# Side-chain requirements of a minibinder against a bacterial threonine transporter

The target was a bacterial protein annotated as a threonine transporter, and the sequence used may represent one domain of it. Its binding site was largely helical, combining aromatic and charged residues near the C-terminus with a short, glycine-containing segment from earlier in the chain.

Target sequence: MTATLHVEPFNSPLETGLRSLAILEAAFPYRYDLQRLVELDYLVVHSADVGGPESLHAALPLRAGELLVRRQLIENGLMMMMSKGLIERRVAPAGIEYVASETASPYLSSLTAPYTLRLRERAQWLVSNFHGFSTEEIRALIQRFFQRWSSEFETVKAIG

The starting design was a helical minibinder of 68 residues whose first two helices faced this site.

Starting sequence: DKAERLLRIMLNFFRRKRRELKEERGGSLSPRQRDAFFRIFRRTLEEFVEEFLPDADVDELLERFDEQ

Computed backbone of the complex, before any changes:
């Protein structure tokens, strides 16, 4: 029984955009490129899987094409947040980067749902713990440890 | 500092995975599951140390993991 991430309500442009917005708010005034936001998007809702606070989303097995689809979903969310003036795109020598606008915090503060409050807390935890890591280092963590470990732990479960 | 933060993250990830496996079995791992778990964990730790903490002692890190 497999549910695809494409049909879950957590992946609408508004929801992915809010996650990126929370991450960028926590990182302000630092800027992140798309690849870094893709890596952090997974971690912000699966923080318990990396020793952090309780995860906001249930763990789902990763599939081969899932990261490419996630990149597109996050890009769509960023476009929505930019259209609202909440995220700004910057052109830098190394490429395109994103940063929270000064309106991001007032906007997020107006959202008082428990999920949104916890999302901002998770984003703050995530940024404080991964500050100073390169995007490549975070990517290595996700690809080499989480993807590989999930597959390998299925074999351990089968032994039982 | 940075490598230590990443190490802590990895150790907590494996601790959580061990707890999840135990919960699926009603509280404990079979000896074969435990051996398989530690084989995977040791291999992963060796790769991590090679990339991020080349001066670290894998056996000491395994002991730190078991302290919990």
């Amino acid at each position: 029984m497999t549910a695809t991430l494409h049909v879950e309500p957590f992946n609408s442009p508004l929801e992915t955009g809010l996650r990126s917005l929370a991450i960028l708010e926590a990182a302000f005034p630092y800027r992140y490129d798309l690849q870094r936001l893709v890596e952090l998007d997974y971690l912000v809702v699966h923080s318990a899987d990396v020793g952090g606070p309780e995860s906001l989303h249930a763990a789902l097995p990763l599939r081969a094409g899932e990261l490419l689809v996630r990149r597109q979903l996050i890009e769509n969310g960023l476009m929505m947040m930019m259209s609202k003036g909440l995220i700004e795109r910057r052109v830098a020598p190394a490429g395109i980067e994103y940063v929270a606008s000064e309106t991001a915090s007032p906007y997020l503060s107006s959202l008082t749902a428990p999920y949104t409050l916890r999302l901002r807390e998770r984003a703050q935890w995530l940024v404080s713990n991964f500050h100073g890591f390169s995007t490549e280092e975070i990517r290595a963590l996700i690809q080499r440890f989480f993807q590989r470990w999930s597959s390998e732990f299925e074999t351990v479960k089968a032994i039982g | 500092d940075k490598a230590e933060r990443l190490l802590r993250i990895m150790l907590n990830f494996f601790r959580r995975k061990r707890r999840e496996l135990k919960e699926e079995r009603g509280g404990s791992l079979s000896p074969r599951q435990r051996d398989a778990f530690f084989r995977i964990f040791r291999r992963t730790l060796e790769e991590f140390v090679e990339e991020f903490l080349p001066d670290a002692d894998v056996d000491e890190l395994l002991e730190r993991f078991d302290e919990q």

All structures were computed, and each effect described here reflects a model's assessment of the predicted interface rather than a measurement. Each trial applied one or more swaps to the working design, meaning the best binder up to that point, and was compared with it.

## The start of helix 1 and the face of helix 2

In trial 1, R5->Y + Q33->S + R43->Q was predicted to bind worse than the starting design. Binder R5 had donated hydrogen bonds to the target backbone at S128, N129 and H131, binder Q33 had bonded to the backbone of target V156, and binder R43 had formed a salt bridge with target E152. Losing these polar links may have mattered, but the variant could not be placed reliably, so its contacts were unknown.

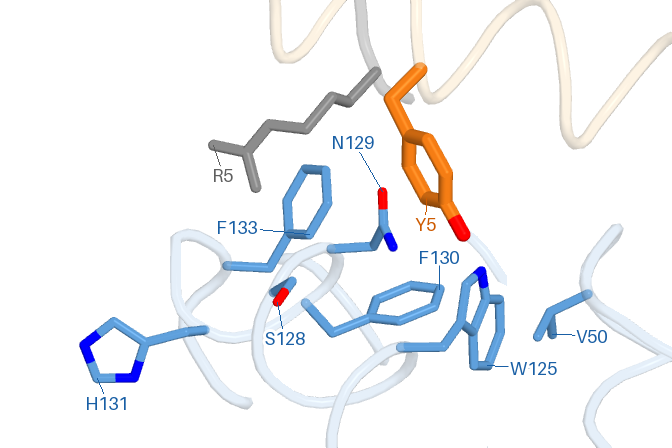
Binder swap R5->Y, with the old side chain in gray, the new one in orange, and nearby target residues, including S128, N129 and H131, in blue. Throughout, dashed lines are the polar contacts of just the one model drawn; a bond that most other predictions lack is treated as absent in the text.

K2->I + R8->L + N12->L also came out behind in the prediction. Binder K2 had paired with target E137 and bonded to the backbone of G132, neither of which an isoleucine side chain can do. Binder R8 had only grazed target N129, while binder N12 had rested against target G51. The new binding geometry was again uncertain.

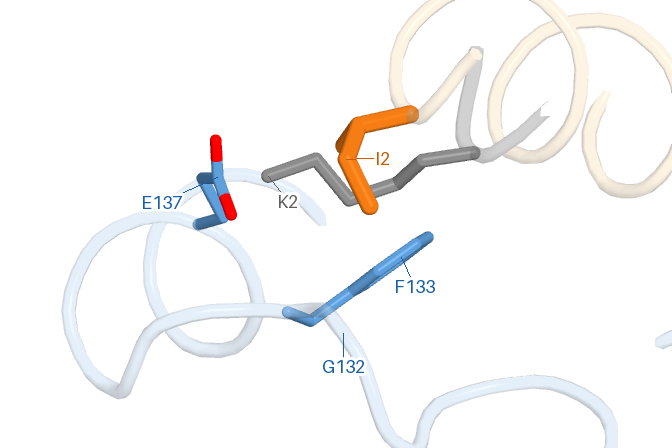
Binder swap K2->I beside target G132, F133 and E137.

Trial 3, K2->A + I9->V + F52->R, was expected to reduce affinity, leaving the starting design in place. It removed the same lysine, shortened the side chain lying against target V50 and F130, and put a charge where a ring had met target F145. With no dependable model of the complex, none of these could be singled out.

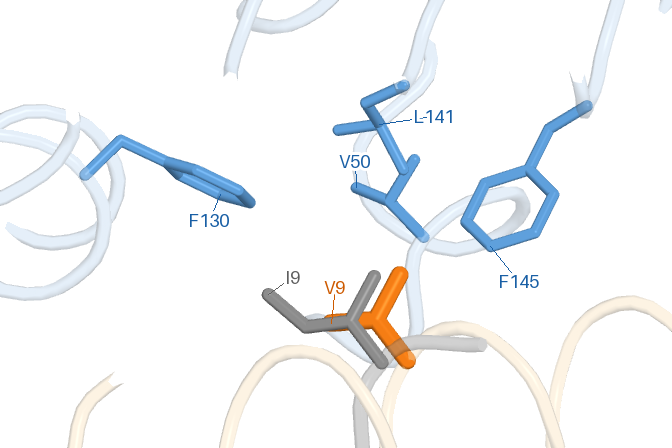
Binder swap I9->V among target V50, F130, L141 and F145.

The single swap I9->L was predicted to bind better and entered the working design. Isoleucine had contacted target V50 and F130, whereas leucine lay against W125, N129 and F130. Elsewhere, binder A36 gained contact with target V156. Leucine is the same size as isoleucine but branches farther from the backbone, which probably suited both this aromatic patch and the binder's helix.

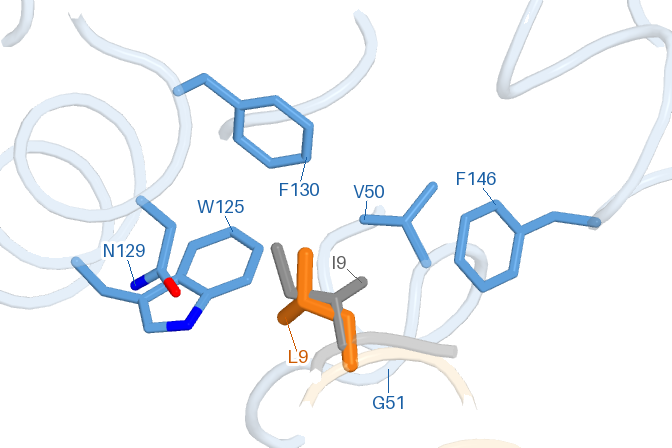
Binder swap I9->L near target V50, W125, N129 and F130.

Trial 5, D1->S + R32->A + T44->G, came out ahead in the prediction and was retained. Binder position 1 had no stable partner before or after, and the smaller residues at 32 and 44 largely withdrew from target I159 and W149, respectively. Meanwhile, binder F48 gained contacts with target L141, F145 and W149. Removing the threonine may have let helix 2 settle around the bulky tryptophan, although that swap was not tested alone.

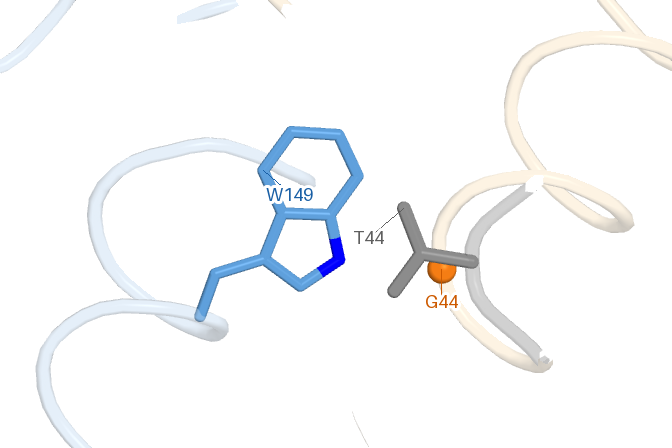
Binder swap T44->G beside target W149.

## The aromatic core and its charged borders

L9->W + F14->V + Q33->L was predicted to bind far worse and was discarded. The tryptophan spread across target G51, W125, N129 and F130, while binder R5 and N12 lost their respective contacts with target N129 and G51, suggesting crowding. Valine still reached target W149 and F153, though it offers less surface than phenylalanine. Binder L33 stayed against target V156 but could not reproduce the glutamine's hydrogen bonds to the backbone of V156 and I159.

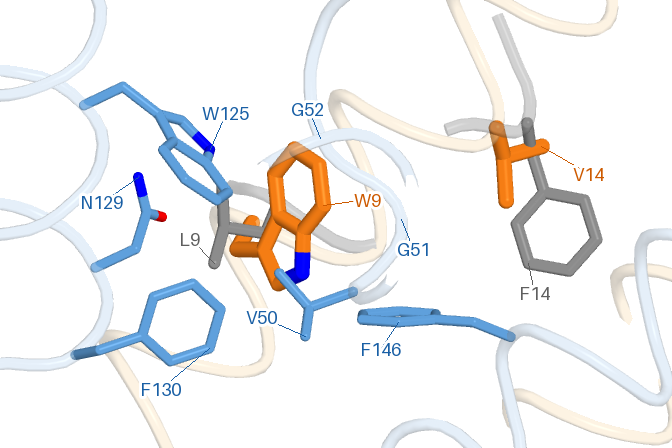
Binder swaps L9->W + F14->V, with target G51, W125, N129 and F130 among the residues drawn.

A large loss of affinity was also expected from R5->E + E47->K + E51->D. Glutamate at binder position 5 could not donate the arginine's hydrogen bonds to the target backbone and only brushed N129 and F133. Binder K47 touched target F145 but gave up the salt bridge to R148, whereas binder D51 preserved the bridge to target R144. The charge reversals were therefore the likelier causes.

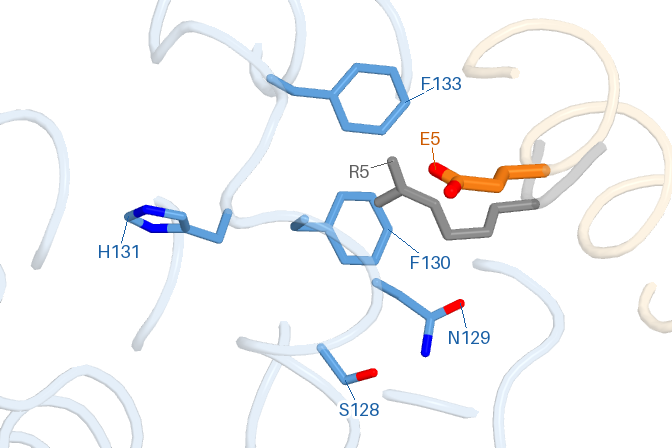
Binder swap R5->E near target S128, N129, H131 and F133.

In trial 8, R25->N + F48->L + V58->P was expected to enhance affinity and was carried forward. Binder F48 had contacted target L141, F145 and W149, of which leucine kept only F145. Binder position 25 remained marginal to target G160, and position 58 stayed off the interface. Elsewhere, binder N12 gained a hydrogen bond to the backbone of target G51, and binder K2 settled against target G132. Binder Q33 traded its bond to target I159 for contact with G160. A small repositioning of the binder may thus have outweighed the lost packing.

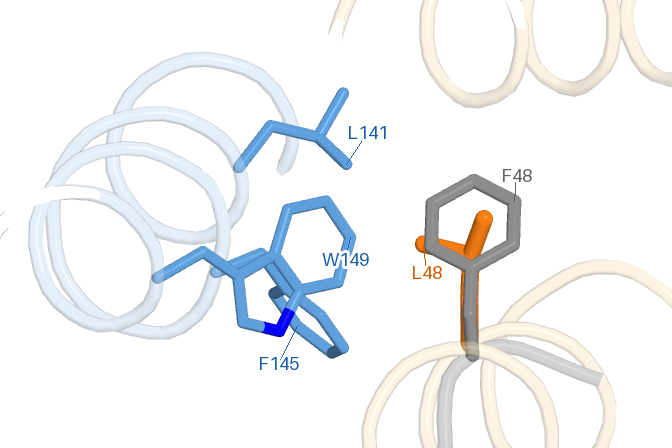
Binder swap F48->L beside target L141, F145 and W149.

L9->I + R16->S + G44->H came out far behind in the prediction. Isoleucine kept target F130 but exchanged W125 and N129 for V50 and F145, and binder R5 lost its bonds to target S128 and N129. Serine lacked the reach that had let binder R16 bond to the backbone of target A48 and G52. Histidine formed new hydrogen bonds with target W149 and E152, but these did not rescue the combination.

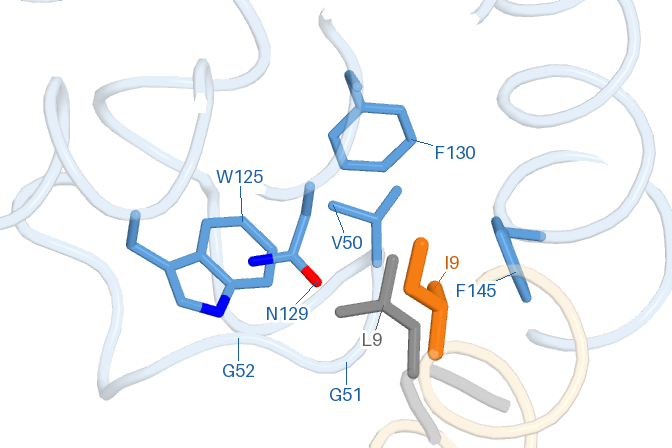
Binder swap L9->I among target V50, W125, N129, F130 and F145.

## The periphery and the length of helix 1

Trial 10, A3->G + D66->R, was predicted to bind better, and both swaps joined the working design. Neither position made lasting contact with the target before or after. Binder L48 and E51 lost contact with target F145, as did binder F52 with target E137. The contacts did not explain the gain.

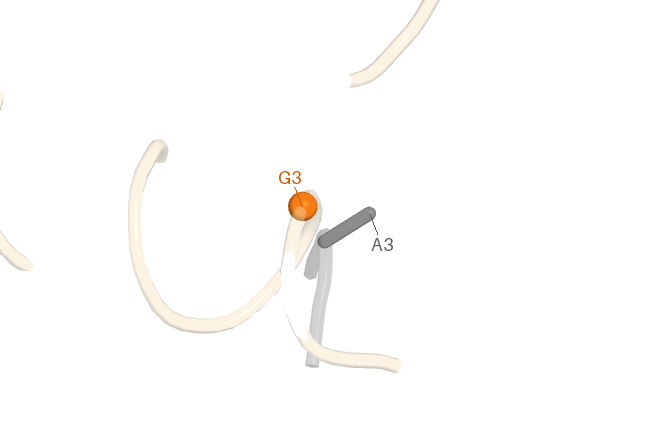
Binder swap A3->G, with no target residue near enough to be drawn.

M10->H + F14->L + R16->H was expected to reduce affinity sharply. Binder H10 still met target W149, but with a more polar group than methionine. Binder L14 kept target F153 and lost W149, while binder H16 gave up both the contact with target A48 and the backbone bond to G52. Poorer coverage of the tryptophan and a weaker hold on the loop were both plausible causes.

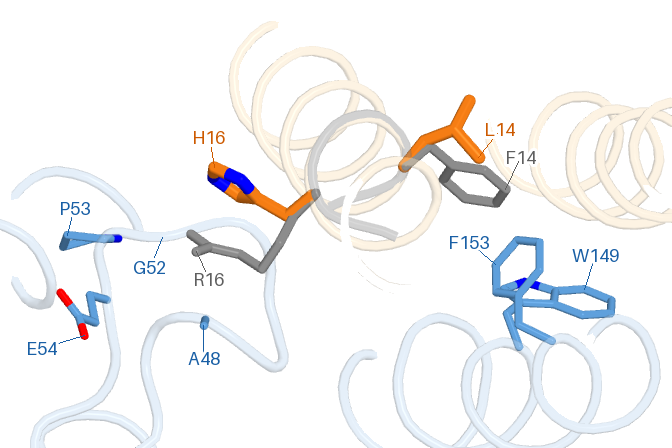
Binder swaps R16->H + F14->L near target A48, G52, W149 and F153.

K2->Q left predicted binding about the same and was not adopted. Glutamine kept the backbone bond to target G132 and the contact with F133, but lost the salt bridge to E137. Binder R5 also lost its bonds to the backbone of target S128, N129 and H131. These polar links therefore appeared dispensable in this setting, which cautions against blaming earlier losses on them alone.

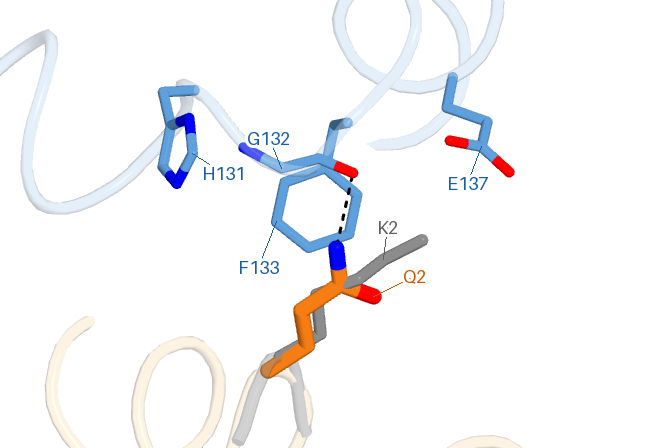
Binder swap K2->Q beside target H131, G132, F133 and E137.

## Nonpolar contacts across both helices

In trial 13, L21->A + A36->I + F52->G fell far behind the working design in the prediction. Binder L21 had covered target F153, V156 and K157, whereas alanine scarcely reached V156. Glycine abolished the contacts of binder F52 with target L141 and F145. Although binder I36 fitted more closely against target V156 and I159, removing large nonpolar groups at both ends of the site probably dominated.

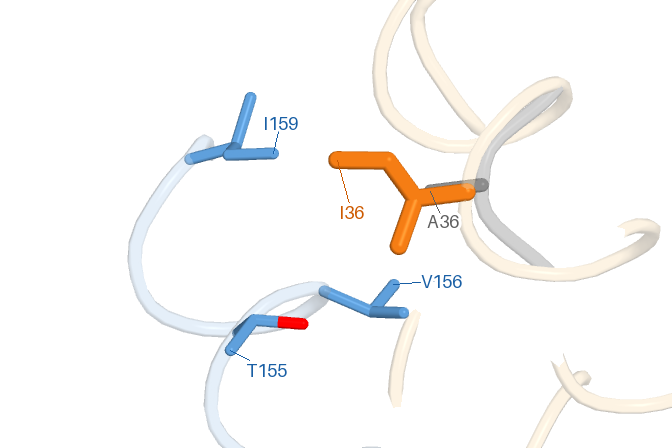
Binder swap A36->I beside target T155, V156 and I159.

Much weaker binding was likewise predicted for L9->M + F13->A. Methionine retained the leucine's target partners, W125, N129 and F130. Binder F13, however, had spanned target D49, F146, W149 and F153, and alanine reached only F146. Loss of this central ring was the likelier cause, and new polar links from binder R8 to target N129 and from binder K17 to target E154 did not compensate.

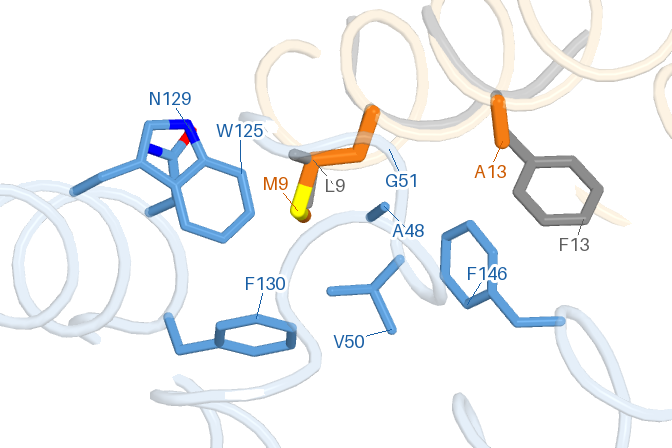
Binder swaps L9->M + F13->A near target W125, N129, F130 and F146.

R8->K + L9->I + I40->V was predicted to bind far worse, although each swap was chemically conservative. Binder position 8 had no persistent contact in either form, and valine kept target E152 and F153. Isoleucine at binder position 9 lost target W125 and gained F146. Binder N12 also came away from target G51, and binder Q33 from target V156.

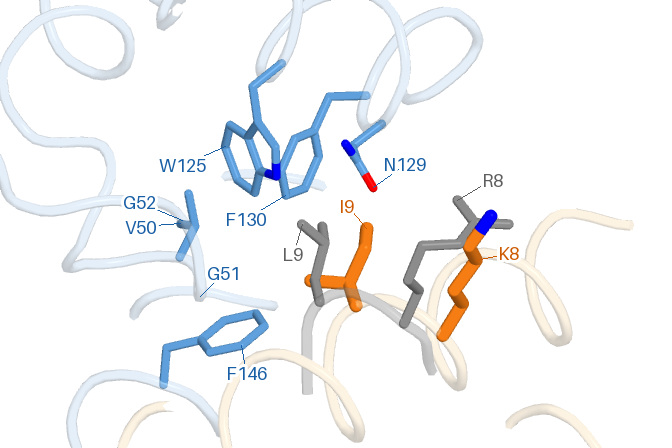
Binder swaps L9->I + R8->K near target G51, W125, N129, F130 and F146.

Alone, I40->V came out about level in the prediction, so the working design kept isoleucine. Contacts with target E152 and F153 persisted, and binder Q33 again lost target V156. The preceding trial's large loss thus probably arose from L9->I, perhaps compounded by the swaps that accompanied it.

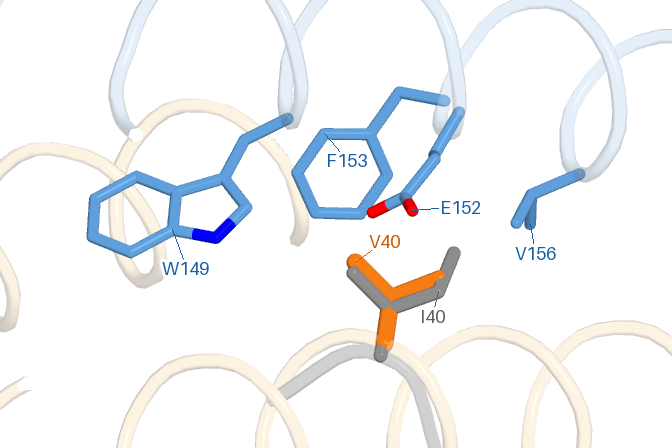
Binder swap I40->V among target W149, E152, F153 and V156.

Trial 17, S1->D + L9->I + A32->E, was expected to reduce affinity and was set aside. Binder position 1 remained free of the target, and the glutamate lay against target I159. Isoleucine added target V50, G51 and F146 to the leucine's partners, but binder N12 again lost its hydrogen bond to target G51. Touching more residues evidently did not ensure a better fit. The result agreed with the preference for leucine seen in trial 4, although the added negative charges may have contributed.

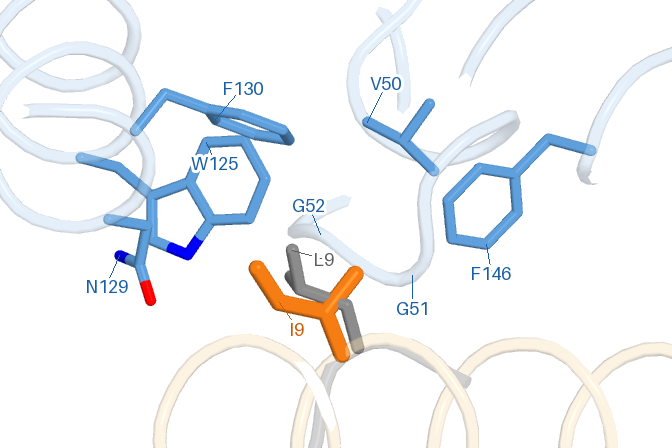
Binder swap L9->I among target V50, G51, W125, N129, F130 and F146.

## The interface as a whole

The best design overall was the one reached in trial 10. It was predicted to bind far better than the starting design, with a confidently modelled interface, and carried D1->S + A3->G + I9->L + R25->N + R32->A + T44->G + F48->L + V58->P + D66->R.

Final sequence: SKGERLLRLMLNFFRRKRRELKEENGGSLSPAQRDAFFRIFRRGLEELVEEFLPDADPDELLERFREQ

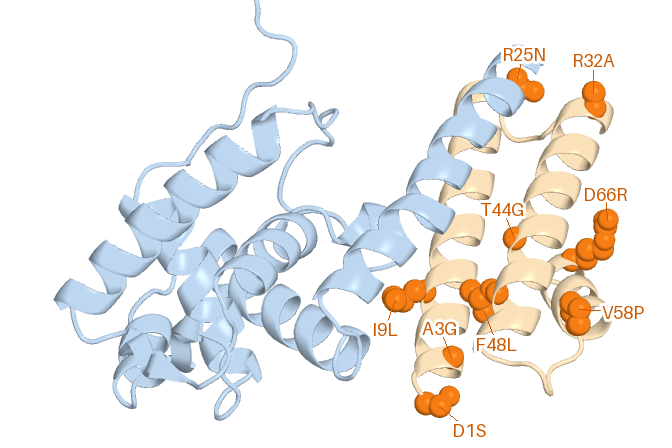
The final complex, with the target in pale blue, the binder in pale orange and side chains that differ from the start as orange spheres.

The predictions favored a well-fitted nonpolar face over the target's aromatic residues. The clearest preference was for leucine over isoleucine at binder position 9, against target W125, N129 and F130. Combined swaps further supported keeping binder M10, F13 and F14 over the target patch of F146, W149 and F153, with binder L21 near target V156 and binder F52 against target L141 and F145. Smaller residues at binder positions 44 and 48, glycine and leucine, belonged to favored combinations.

Around this core, the favored designs kept hydrogen-bond donors at binder N12 and R16 facing the backbone of target G51 and G52, and arginine at binder position 5 beside target N129. They also kept complementary charges, with binder R43, E47 and E51 opposite target E152, R148 and R144, respectively. Glutamine at binder position 2 and valine at 40 were tolerated. The predictions disfavored combinations that put a β-branched or very bulky residue at binder position 9, shrank the large nonpolar side chains at 13, 14, 21 or 52, shortened R16, or reversed the charges at 5 and 47.